The target is diadenosine tetraphosphate (Ap4A) hydrolase from Thermoflavifilum.

Target sequence: MCPFCKKKPEDYFAESQHFAAIYNLAPIVPGHSLVIPKQHVESLFDLPDEAFVEMMKFSKRIMKFLCDYFHTNAFDWAIQEKPPAGQSVAHLHLHLIPRYENDLPLPGDWYVQMVASEKQQIDVHMRARLSEEALQQMTERLKQAAAAYFTSN

Starting nanobody, numbered sequentially along its chain: QVQLVESGGGSVQAGGSLRLSCAASGRTSDLFQMAWFRQAPGKERENVAVIIFTPVMTYYAESVKGRFTISRDNAKNTVYLQMNSLKPEDTAVYYCAASEEPIVGMIKPSHVDYWGQGTQVTVSS

Backbone model:
Amino acid sequence: MCPFCKKKPEDYFAESQHFAAIYNLAPIVPGHSLVIPKQHVESLFDLPDEAFVEMMKFSKRIMKFLCDYFHTNAFDWAIQEKPPAGQSVAHLHLHLIPRYENDLPLPGDWYVQMVASEKQQIDVHMRARLSEEALQQMTERLKQAAAAYFTSN
Amino acid sequence: QVQLVESGGGSVQAGGSLRLSCAASGRTSDLFQMAWFRQAPGKERENVAVIIFTPVMTYYAESVKGRFTISRDNAKNTVYLQMNSLKPEDTAVYYCAASEEPIVGMIKPSHVDYWGQGTQVTVSS
């Protein structure tokens, strides 16, 4: 079963009608999150245009929240469509990656780190995965902060 | 709600090593990072090292890079500062610090929510 399809509402720190924001199990920097369709959709090209617009509007709101929460205004985001682009899980997901001063050796190193993070989605023995407890704690922190953030904005 | 207890301080000759420990207890699940600060006589308290928990990231003051290493034992809620190649300039009271503030990088005393009591490190020539 797809690991993203196993996610339940308690695993989301925010959601829209058809999409969810989840913290990455193997984040490359603090705040590295994913936006996913709640239903199993494998390709960007399988989204109707209206769903794609919802995804982008929701993702922009989440990215702004993450930047404000982590006190930055810099980020990268990316979709890796299919395995040649580095996708490890066949469920559409948009990476949201806040960036910080001196966070990685080079600004472009986020891509190599993101590819490594993708492999850890499917390999429980890789050293950089968060424990389920750590993931749950971070998710709860973000959920409470997001609820407050979107209520006052 | 979080108590921090340092140990491992003492006296050592220049070039020597010491390992500081900081045991955290109480409501530690809300912490974003832990850090070490130090204060030499007549100087302001300065951040020496930071460890952020999710994901683990570490940051160091320029004056200690390559000599000091911060690490964490999750099972014991304990953070360590391994201090190698010690210099007389490292002589200070070292404080364990913890913060709930989601700041990535070095932190200021104003960002700290919980302080330890401090442990003396003395490096003699």
């Amino acid at each position: 079963m797809c690991p993203f399809c196993k996610k339940k509402p308690e695993d989301y720190f925010a959601e829209s009608q058809h999409f969810a924001a989840i913290y990455n199990l193997a984040p490359i920097v603090p705040g590295h999150s994913l936006v996913i369709p709640k239903q199993h959709v494998e390709s960007l090209f399988d989204l109707p245009d209206e769903a794609f617009v919802e995804m982008m509007k929701f993702s922009k709101r989440i990215m702004k929240f993450l930047c404000d929460y982590f006190h930055t205004n810099a980020f990268d985001w990316a979709i890796q469509e299919k395995p040649p682009a580095g996708q490890s899980v066949a469920h559409l997901h948009l990476h949201l990656i806040p960036r910080y001063e001196n966070d990685l050796p080079l600004p472009g190193d986020w891509y190599v780190q993101m590819v490594a993070s993708e492999k850890q989605q499917i390999d429980v023995h890789m050293r950089a995965r968060l424990s389920e407890e750590a993931l749950q704690q971070m998710t709860e922190r973000l959920k409470q902060a997001a609820a407050a953030y979107f209520t006052s904005n | 709600q979080v108590q921090l207890v340092e140990s491992g301080g003492g006296s050592v000759q220049a070039g020597g090593s010491l390992r500081l420990s900081c045991a955290a207890s109480g409501r530690t699940s809300d912490l974003f990072q832990m850090a070490w600060f130090r204060q030499a006589p007549g100087k302001e308290r300065e951040n020496v090292a930071v460890i952020i928990f999710t994901p683990v990231m570490t940051y160091y003051a320029e004056s200690v890079k390559g000599r000091f290493t911060i690490s964490r034992d999750n099972a014991k809620n304990t953070v360590y500062l391994q201090m190698n190649s010690l210099k007389p300039e490292d002589t200070a009271v070292y404080y364990c610090a913890a913060s709930e503030e989601p700041i990535v990088g070095m932190i200021k005393p104003s960002h700290v929510d919980y302080w330890g009591q401090g442990t003396q490190v003395t490096v003699s020539s």

None of these binders has been made or tested, so every structure and binding effect is a prediction.

## Round 1: L31Q, V104L

Problem: The starting nanobody is our first parent. Its Leu31 in CDR1 grazes target Arg141, and its Val104 in CDR3 rests against target Pro30 and Tyr100. How would you describe the impact of L31Q and V104L on binding?

Solution: Strongly negative, the prediction says, and we keep the parent. No reliable bound arrangement emerges. Leucine may be too long for valine's niche, but either mutation could be responsible.

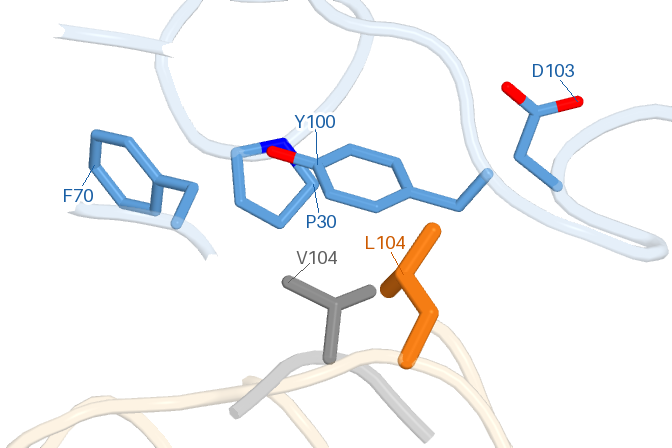
V104L near target Pro30 and Tyr100, with the old side chain gray, the new one orange and target residues blue. The close-ups each come from a single predicted structure, whose polar contacts are dashed; some don't hold up in repeat predictions, and the text doesn't count them.

## Round 2: S29R, P55G

Problem: Binder Ser29 in CDR1 brushes target Gln137, while Pro55 in CDR2 lies against target Pro27, Val29 and Pro30. Is the version with S29R and P55G a better binder than the parent?

Solution: No, it is predicted to be much poorer. Arg29 still only brushes Gln137, Gly55 keeps just a faint touch on Pro27, and binder Thr54 loses its backbone hydrogen bond to target Tyr23. Glycine probably removes both a nonpolar surface and the stiffness that positions CDR2.

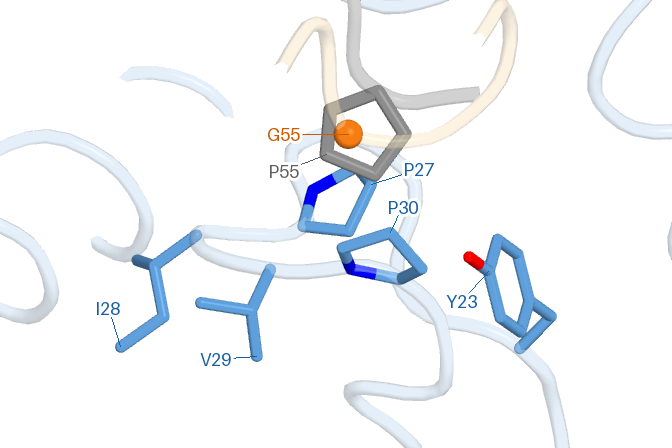
P55G beside target Tyr23 and the loop from Pro27 to Pro30.

## Round 3: I52T, P55M

Problem: In CDR2, Ile52 lightly touches target Pro30, and Pro55 sits on that same target loop. How do I52T and P55M alter the interaction?

Solution: The modelled interaction is diminished, so the parent stays. Met55 covers target Pro27 through Pro30, but Thr52 has no lasting contact, and binder Thr54 lets go of target Tyr23 and Leu130. Despite gains elsewhere, methionine may supply proline's greasy surface without its control of loop shape.

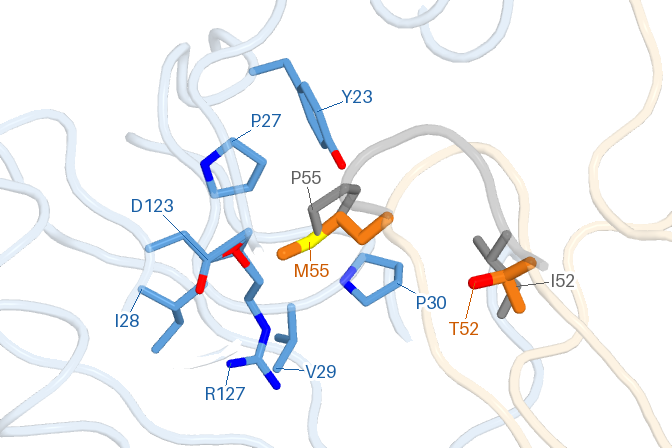
P55M and I52T with target Tyr23 and Pro27 through Pro30.

## Round 4: I52V, T54V

Problem: Binder Ile52 grazes target Pro30. Thr54, also in CDR2, leans on target Leu130 and bonds through its backbone to Tyr23. What impact do you expect from I52V and T54V?

Solution: A negative one, by prediction, and the pair is dropped. Val52 still grazes Pro30, while Val54 keeps the hydrogen bond and touches target Tyr23, Leu130 and Met138. These contacts do not explain the decline.

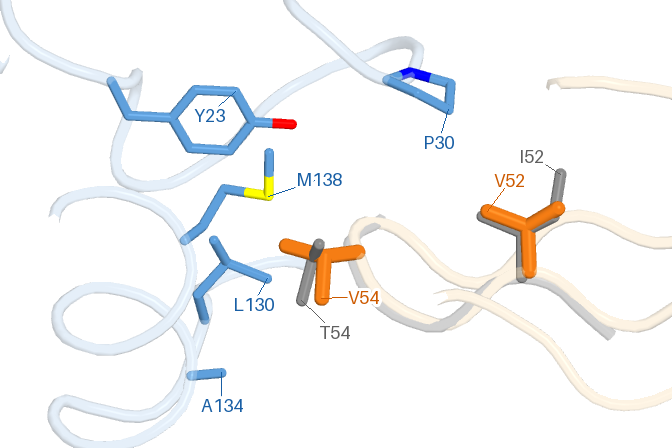
T54V and I52V with target Tyr23, Pro30, Leu130 and Met138.

## Round 5: M57I, V104M

Problem: Binder Met57 in CDR2 meets target Val29, Pro30 and Asp103, and binder Val104 meets target Pro30 and Tyr100. Do M57I and V104M give a better binder than the parent?

Solution: No, the prediction is a far poorer one, with no dependable placement on the target. Both positions stay hydrophobic, which suggests that shape matters around Pro30: one side chain gains a branch near the backbone, while the other trades its branch for length.

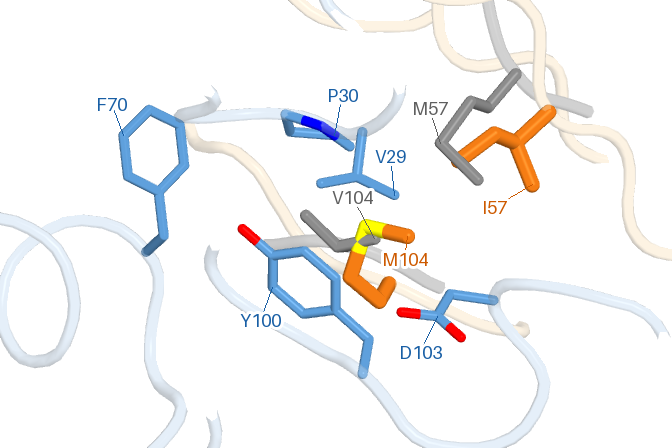
M57I and V104M around target Val29, Pro30, Tyr100 and Asp103.

## Round 6: D30R, M57I, P102S

Problem: The backbone of binder Asp30 in CDR1 bonds to target Arg141. Binder Met57 touches target Val29, Pro30 and Asp103, and Pro102 in CDR3 lies on target Tyr69 and Phe70. State how D30R, M57I and P102S alter the interaction.

Solution: The computed interaction is greatly diminished, and no trustworthy complex forms. Arginine may be repelled by Arg141, and polar serine may suit the aromatic rings poorly, but we cannot separate the three effects.

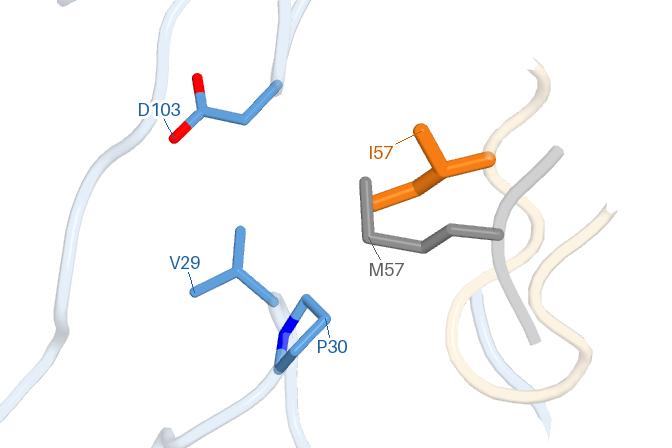
M57I beside target Val29, Pro30 and Asp103.

## Round 7: F53W, Y59W, I103F

Problem: In CDR2, Phe53 has no consistent partner and Tyr59 skims target Asn102 and Asp103. In CDR3, Ile103 just reaches target His71. How would you describe the impact of F53W, Y59W and I103F?

Solution: Positive, as modelled, and this becomes the parent. Phe103 settles against His71, Trp53 brushes target Leu130, and Trp59 skims target Glu101 and Asn102. Binder Ile52 closes on target Pro30, although Thr54 leaves Leu130. Larger aromatic surfaces plausibly fill space at the interface's edges, with the credit belonging to the set.

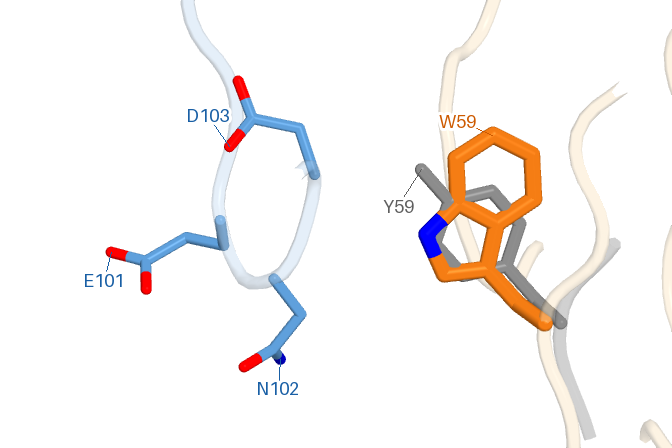
Y59W beside target Glu101, Asn102 and Asp103.

## Round 8: S29E, T54V

Problem: Binder Ser29 now makes no stable contact, and binder Thr54 holds its backbone bond to target Tyr23. Help me check this one: does the version with S29E and T54V bind better than the parent?

Solution: No, they are predicted to be on par, so the parent stays. Glu29 grazes target Gln137 and Arg141, and Val54 keeps the bond while adding target Leu130. Such a glancing encounter between opposite charges may be worth little.

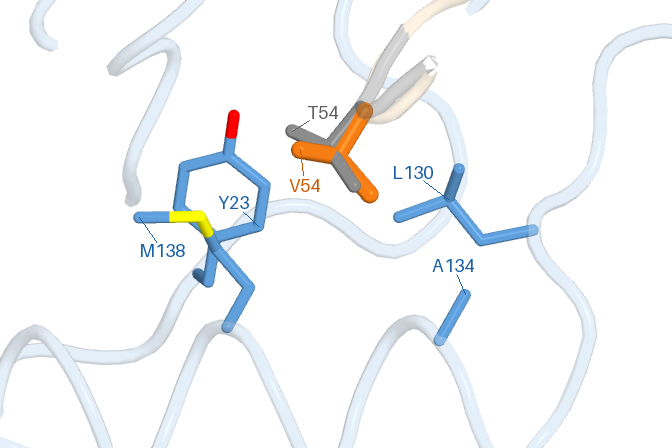
T54V among target Tyr23, Leu130, Ala134 and Met138.

## Round 9: F32L, W53R, P55Q

Problem: Binder Phe32 in CDR1 nestles among target Pro30, Phe70 and Arg141. Binder Trp53 brushes target Leu130, and Pro55 covers target Pro27, Val29 and Pro30. What do F32L, W53R and P55Q do to the interaction?

Solution: They sharply weaken it in the prediction, leaving no credible binding arrangement. Removing three rings and bringing polar groups to a largely nonpolar surface is the likely cost.

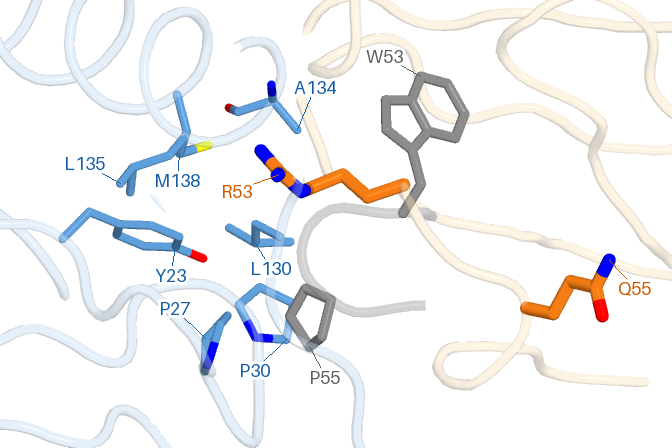
P55Q and W53R, laid onto the parent's pose, near target Tyr23, Pro27, Pro30 and Leu130.

## Round 10: Q33Y, T54A

Problem: Binder Gln33 in CDR1 has no regular target contact, while binder Thr54 bonds to target Tyr23. What is the impact of Q33Y and T54A on binding?

Solution: The predicted impact is positive, and both mutations join the parent. Ala54 keeps the hydrogen bond, which needs only its backbone, and rests against target Leu130. Tyr33 finds no steady partner. A small residue may fit better at 54, although an indirect contribution from Tyr33 remains possible.

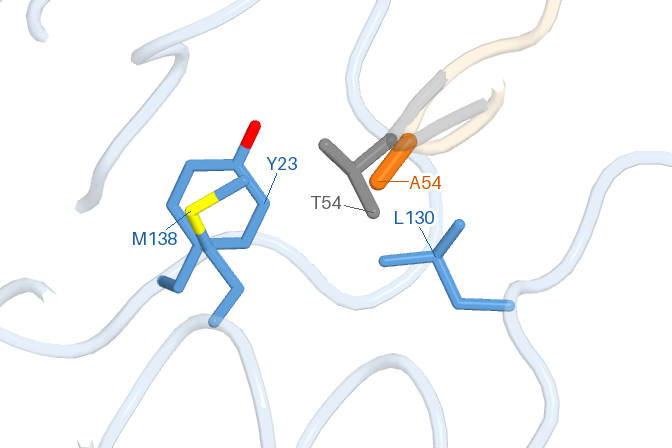
T54A with target Tyr23, Leu130 and Met138.

## Round 11: D30L, F103T, V104K

Problem: Binder Asp30 bonds through its backbone to target Arg141. In CDR3, Phe103 lies on target His71, and Val104 on target Pro30 and Tyr100. Do D30L, F103T and V104K make a better binder?

Solution: No, it is computed to be far poorer and cannot be placed with any certainty. Burying lysine's charge in valine's nonpolar site could be expensive, as could losing the ring against His71.

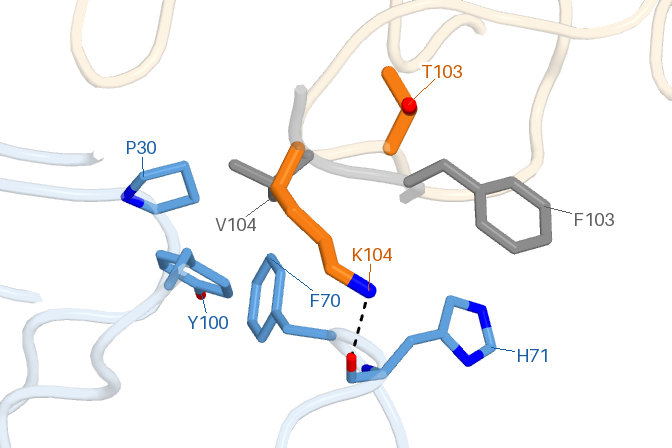
V104K and F103T near target Pro30, Phe70, His71 and Tyr100.

## Round 12: A54V, F103I

Problem: Binder Ala54 engages target Tyr23 and Leu130, and binder Phe103 presses on target His71. State how A54V and F103I alter the interaction.

Solution: The predicted interaction is diminished, and we keep the parent. Val54 retains alanine's contacts, whereas Ile103 scarcely reaches His71. That points to the value of a flat ring against histidine, though valine's added bulk may also count.

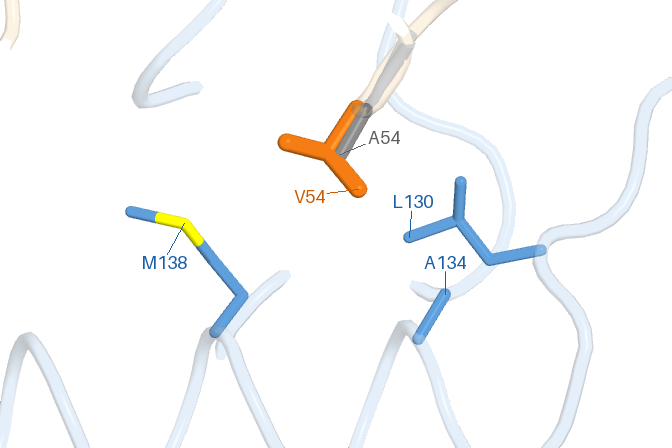
A54V beside target Leu130, Ala134 and Met138.

## Round 13: P55W, V104W

Problem: Binder Pro55 and Val104 share target Pro30, the former also touching target Pro27 and Val29, the latter Tyr100. How would you describe the impact of P55W and V104W?

Solution: Severely negative, according to the prediction, with no convincing complex. These positions already sit close against the target and probably lack room for two tryptophans.

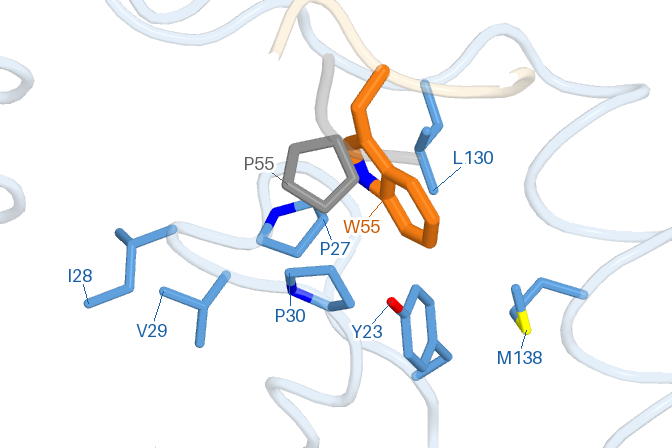
P55W with target Tyr23, Pro27 through Pro30, Leu130 and Met138.

## Round 14: I52V, H111E

Problem: Binder Ile52 rests on target Pro30, while His111 in CDR3 has no persistent contact. Is the version with I52V and H111E a better binder than the parent?

Solution: Yes, it is predicted to be better and becomes the parent. Val52 only grazes Pro30, and Glu111 gains no partner. Binder Pro55 adds target Ile28, while binder Phe32 leaves Pro30. The contacts offer no clear explanation. Since I52V also appears in the losing pair of round 4, its companion mutation or the changed parent probably matters.

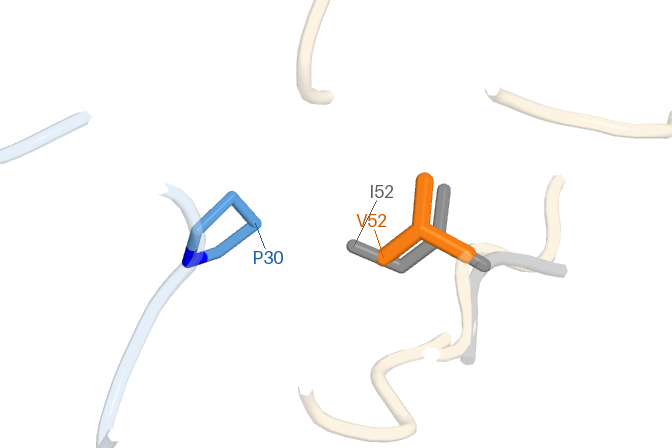
I52V beside target Pro30.

## Round 15: S29A, F103P

Problem: Binder Ser29 lightly touches target Gln137, and binder Phe103 lies against target His71. How do S29A and F103P alter the interaction?

Solution: It is diminished in the model, so neither is kept. Ala29 and Pro103 retain those partners, and binder Trp59 even gains a hydrogen bond to the backbone of target Glu101. Contacts alone do not account for this; proline may constrain CDR3 or substitute poorly for an aromatic face.

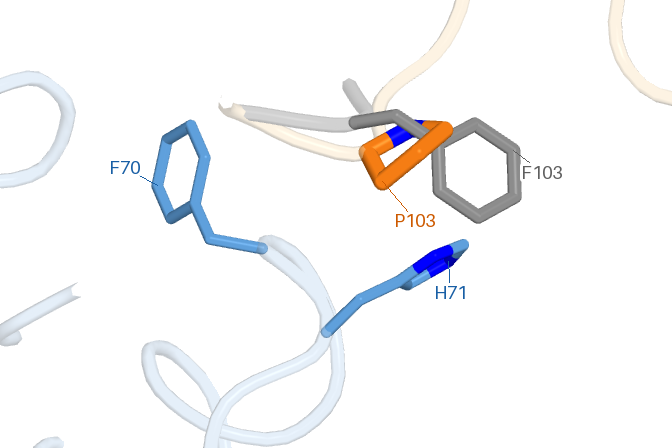
F103P beside target Phe70 and His71.

## Round 16: F32R, V104A

Problem: Binder Phe32 contacts target Phe70 and Arg141, and binder Val104 contacts target Pro30 and Tyr100. What impact do you expect from F32R and V104A?

Solution: A strongly negative one is predicted, and the binder finds no well-defined position. Arginine would bring a positive charge near Arg141, while alanine may leave a gap beside Pro30.

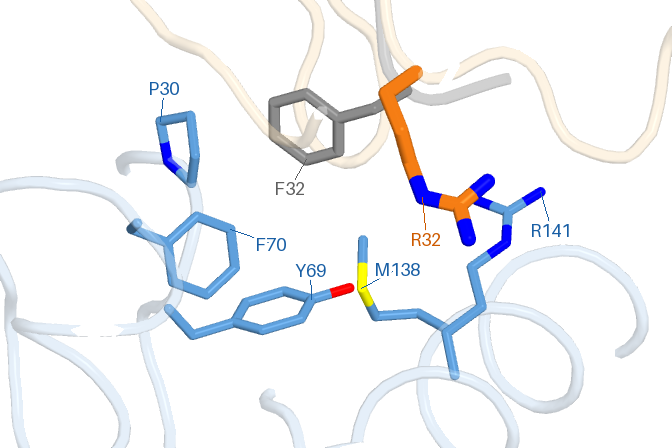
F32R among target Pro30, Tyr69, Phe70, Met138 and Arg141.

## Round 17: L31Y, P102Y

Problem: Binder Leu31 skims target Arg141, and binder Pro102 sits on target Tyr69 and Phe70. Do L31Y and P102Y improve on the parent?

Solution: No, the modelled binder is much poorer. Tyr31 has no lasting contact. Tyr102 meets target Pro30, Phe70 and Met138, while binder Phe32 exchanges target Phe70 for Gln137. The larger ring at 102 may be pushing Phe32 out of its place.

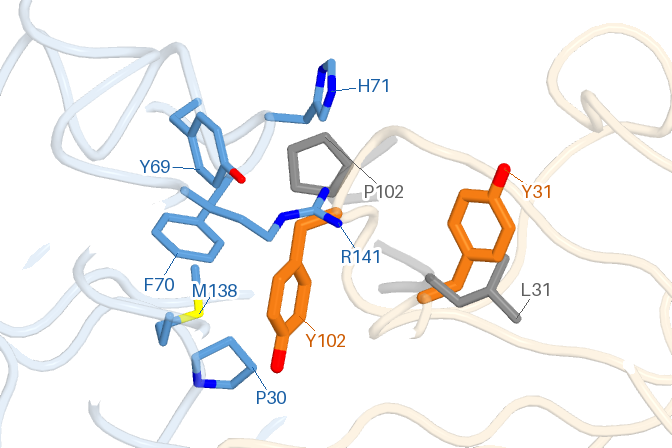
P102Y and L31Y near target Pro30, Tyr69, Phe70, Met138 and Arg141.

## Round 18: F32W, W53Y, P55H

Problem: Binder Phe32 leans on target Phe70 and Arg141, Trp53 brushes target Leu130, and Pro55 spans target Pro27 through Pro30. State how F32W, W53Y and P55H alter the interaction.

Solution: The predicted interaction is greatly diminished. Trp32 adds target Pro30 and Met138, Tyr53 loses touch, and His55 hydrogen-bonds to target Tyr23 but gives up Ile28 and Val29. Binder Ala54 loses both its backbone bond to Tyr23 and its contact with Leu130. As in rounds 2 and 3, replacing Pro55 appears to unsettle CDR2.

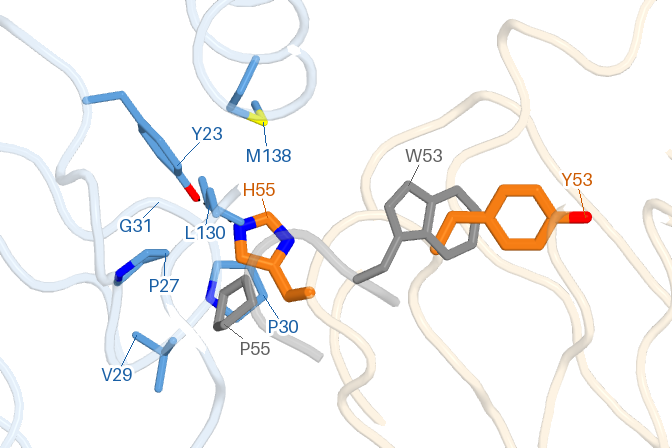
P55H and W53Y with target Tyr23, Pro27, Val29, Pro30 and Leu130.

## What does this target want?

The best design is the parent from round 14, predicted to bind far better than the start. It carries Q33Y, I52V, F53W, T54A, Y59W, I103F and H111E.

Final sequence: QVQLVESGGGSVQAGGSLRLSCAASGRTSDLFYMAWFRQAPGKERENVAVIVWAPVMTWYAESVKGRFTISRDNAKNTVYLQMNSLKPEDTAVYYCAASEEPFVGMIKPSEVDYWGQGTQVTVSS

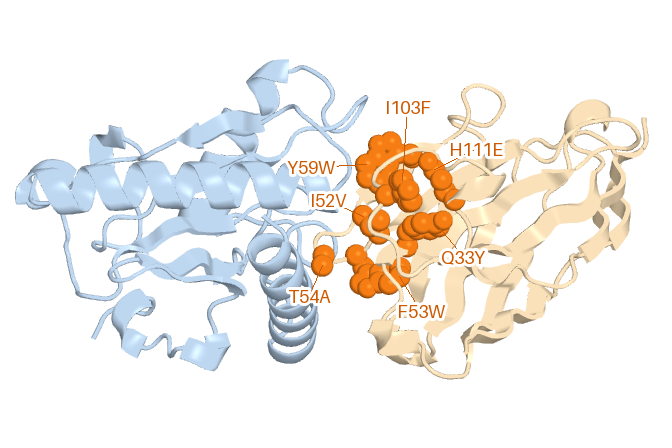
The final complex, with the target pale blue, the binder pale orange and side chains that differ from the start as orange spheres.

The predictions favor a closely fitted, nonpolar grip on the target loop from Pro27 to Pro30, supplied by binder Pro55, Met57 and Val104. Beside it, they favor binder Phe32 against target Phe70 and Arg141, and compact Pro102 against target Tyr69 and Phe70. Every variant that alters one of these five positions fares worse, though always with more than one mutation involved.

Backbone hydrogen bonds run from binder Asp30 and Glu100 to target Arg141, and from binder Ala54 to target Tyr23, so loop shape seems worth preserving. A small side chain appears to suit position 54. At the edges the predictions favor aromatics, introduced together: binder Phe103 on target His71, and binder Trp59, which in the final design lies against target Asn102 and bonds to its backbone.

The predictions argue against putting charge or extra bulk into the nonpolar core, hollowing it out, or replacing the binder's two interface prolines. They also caution against pursuing new contacts at the expense of those already in place.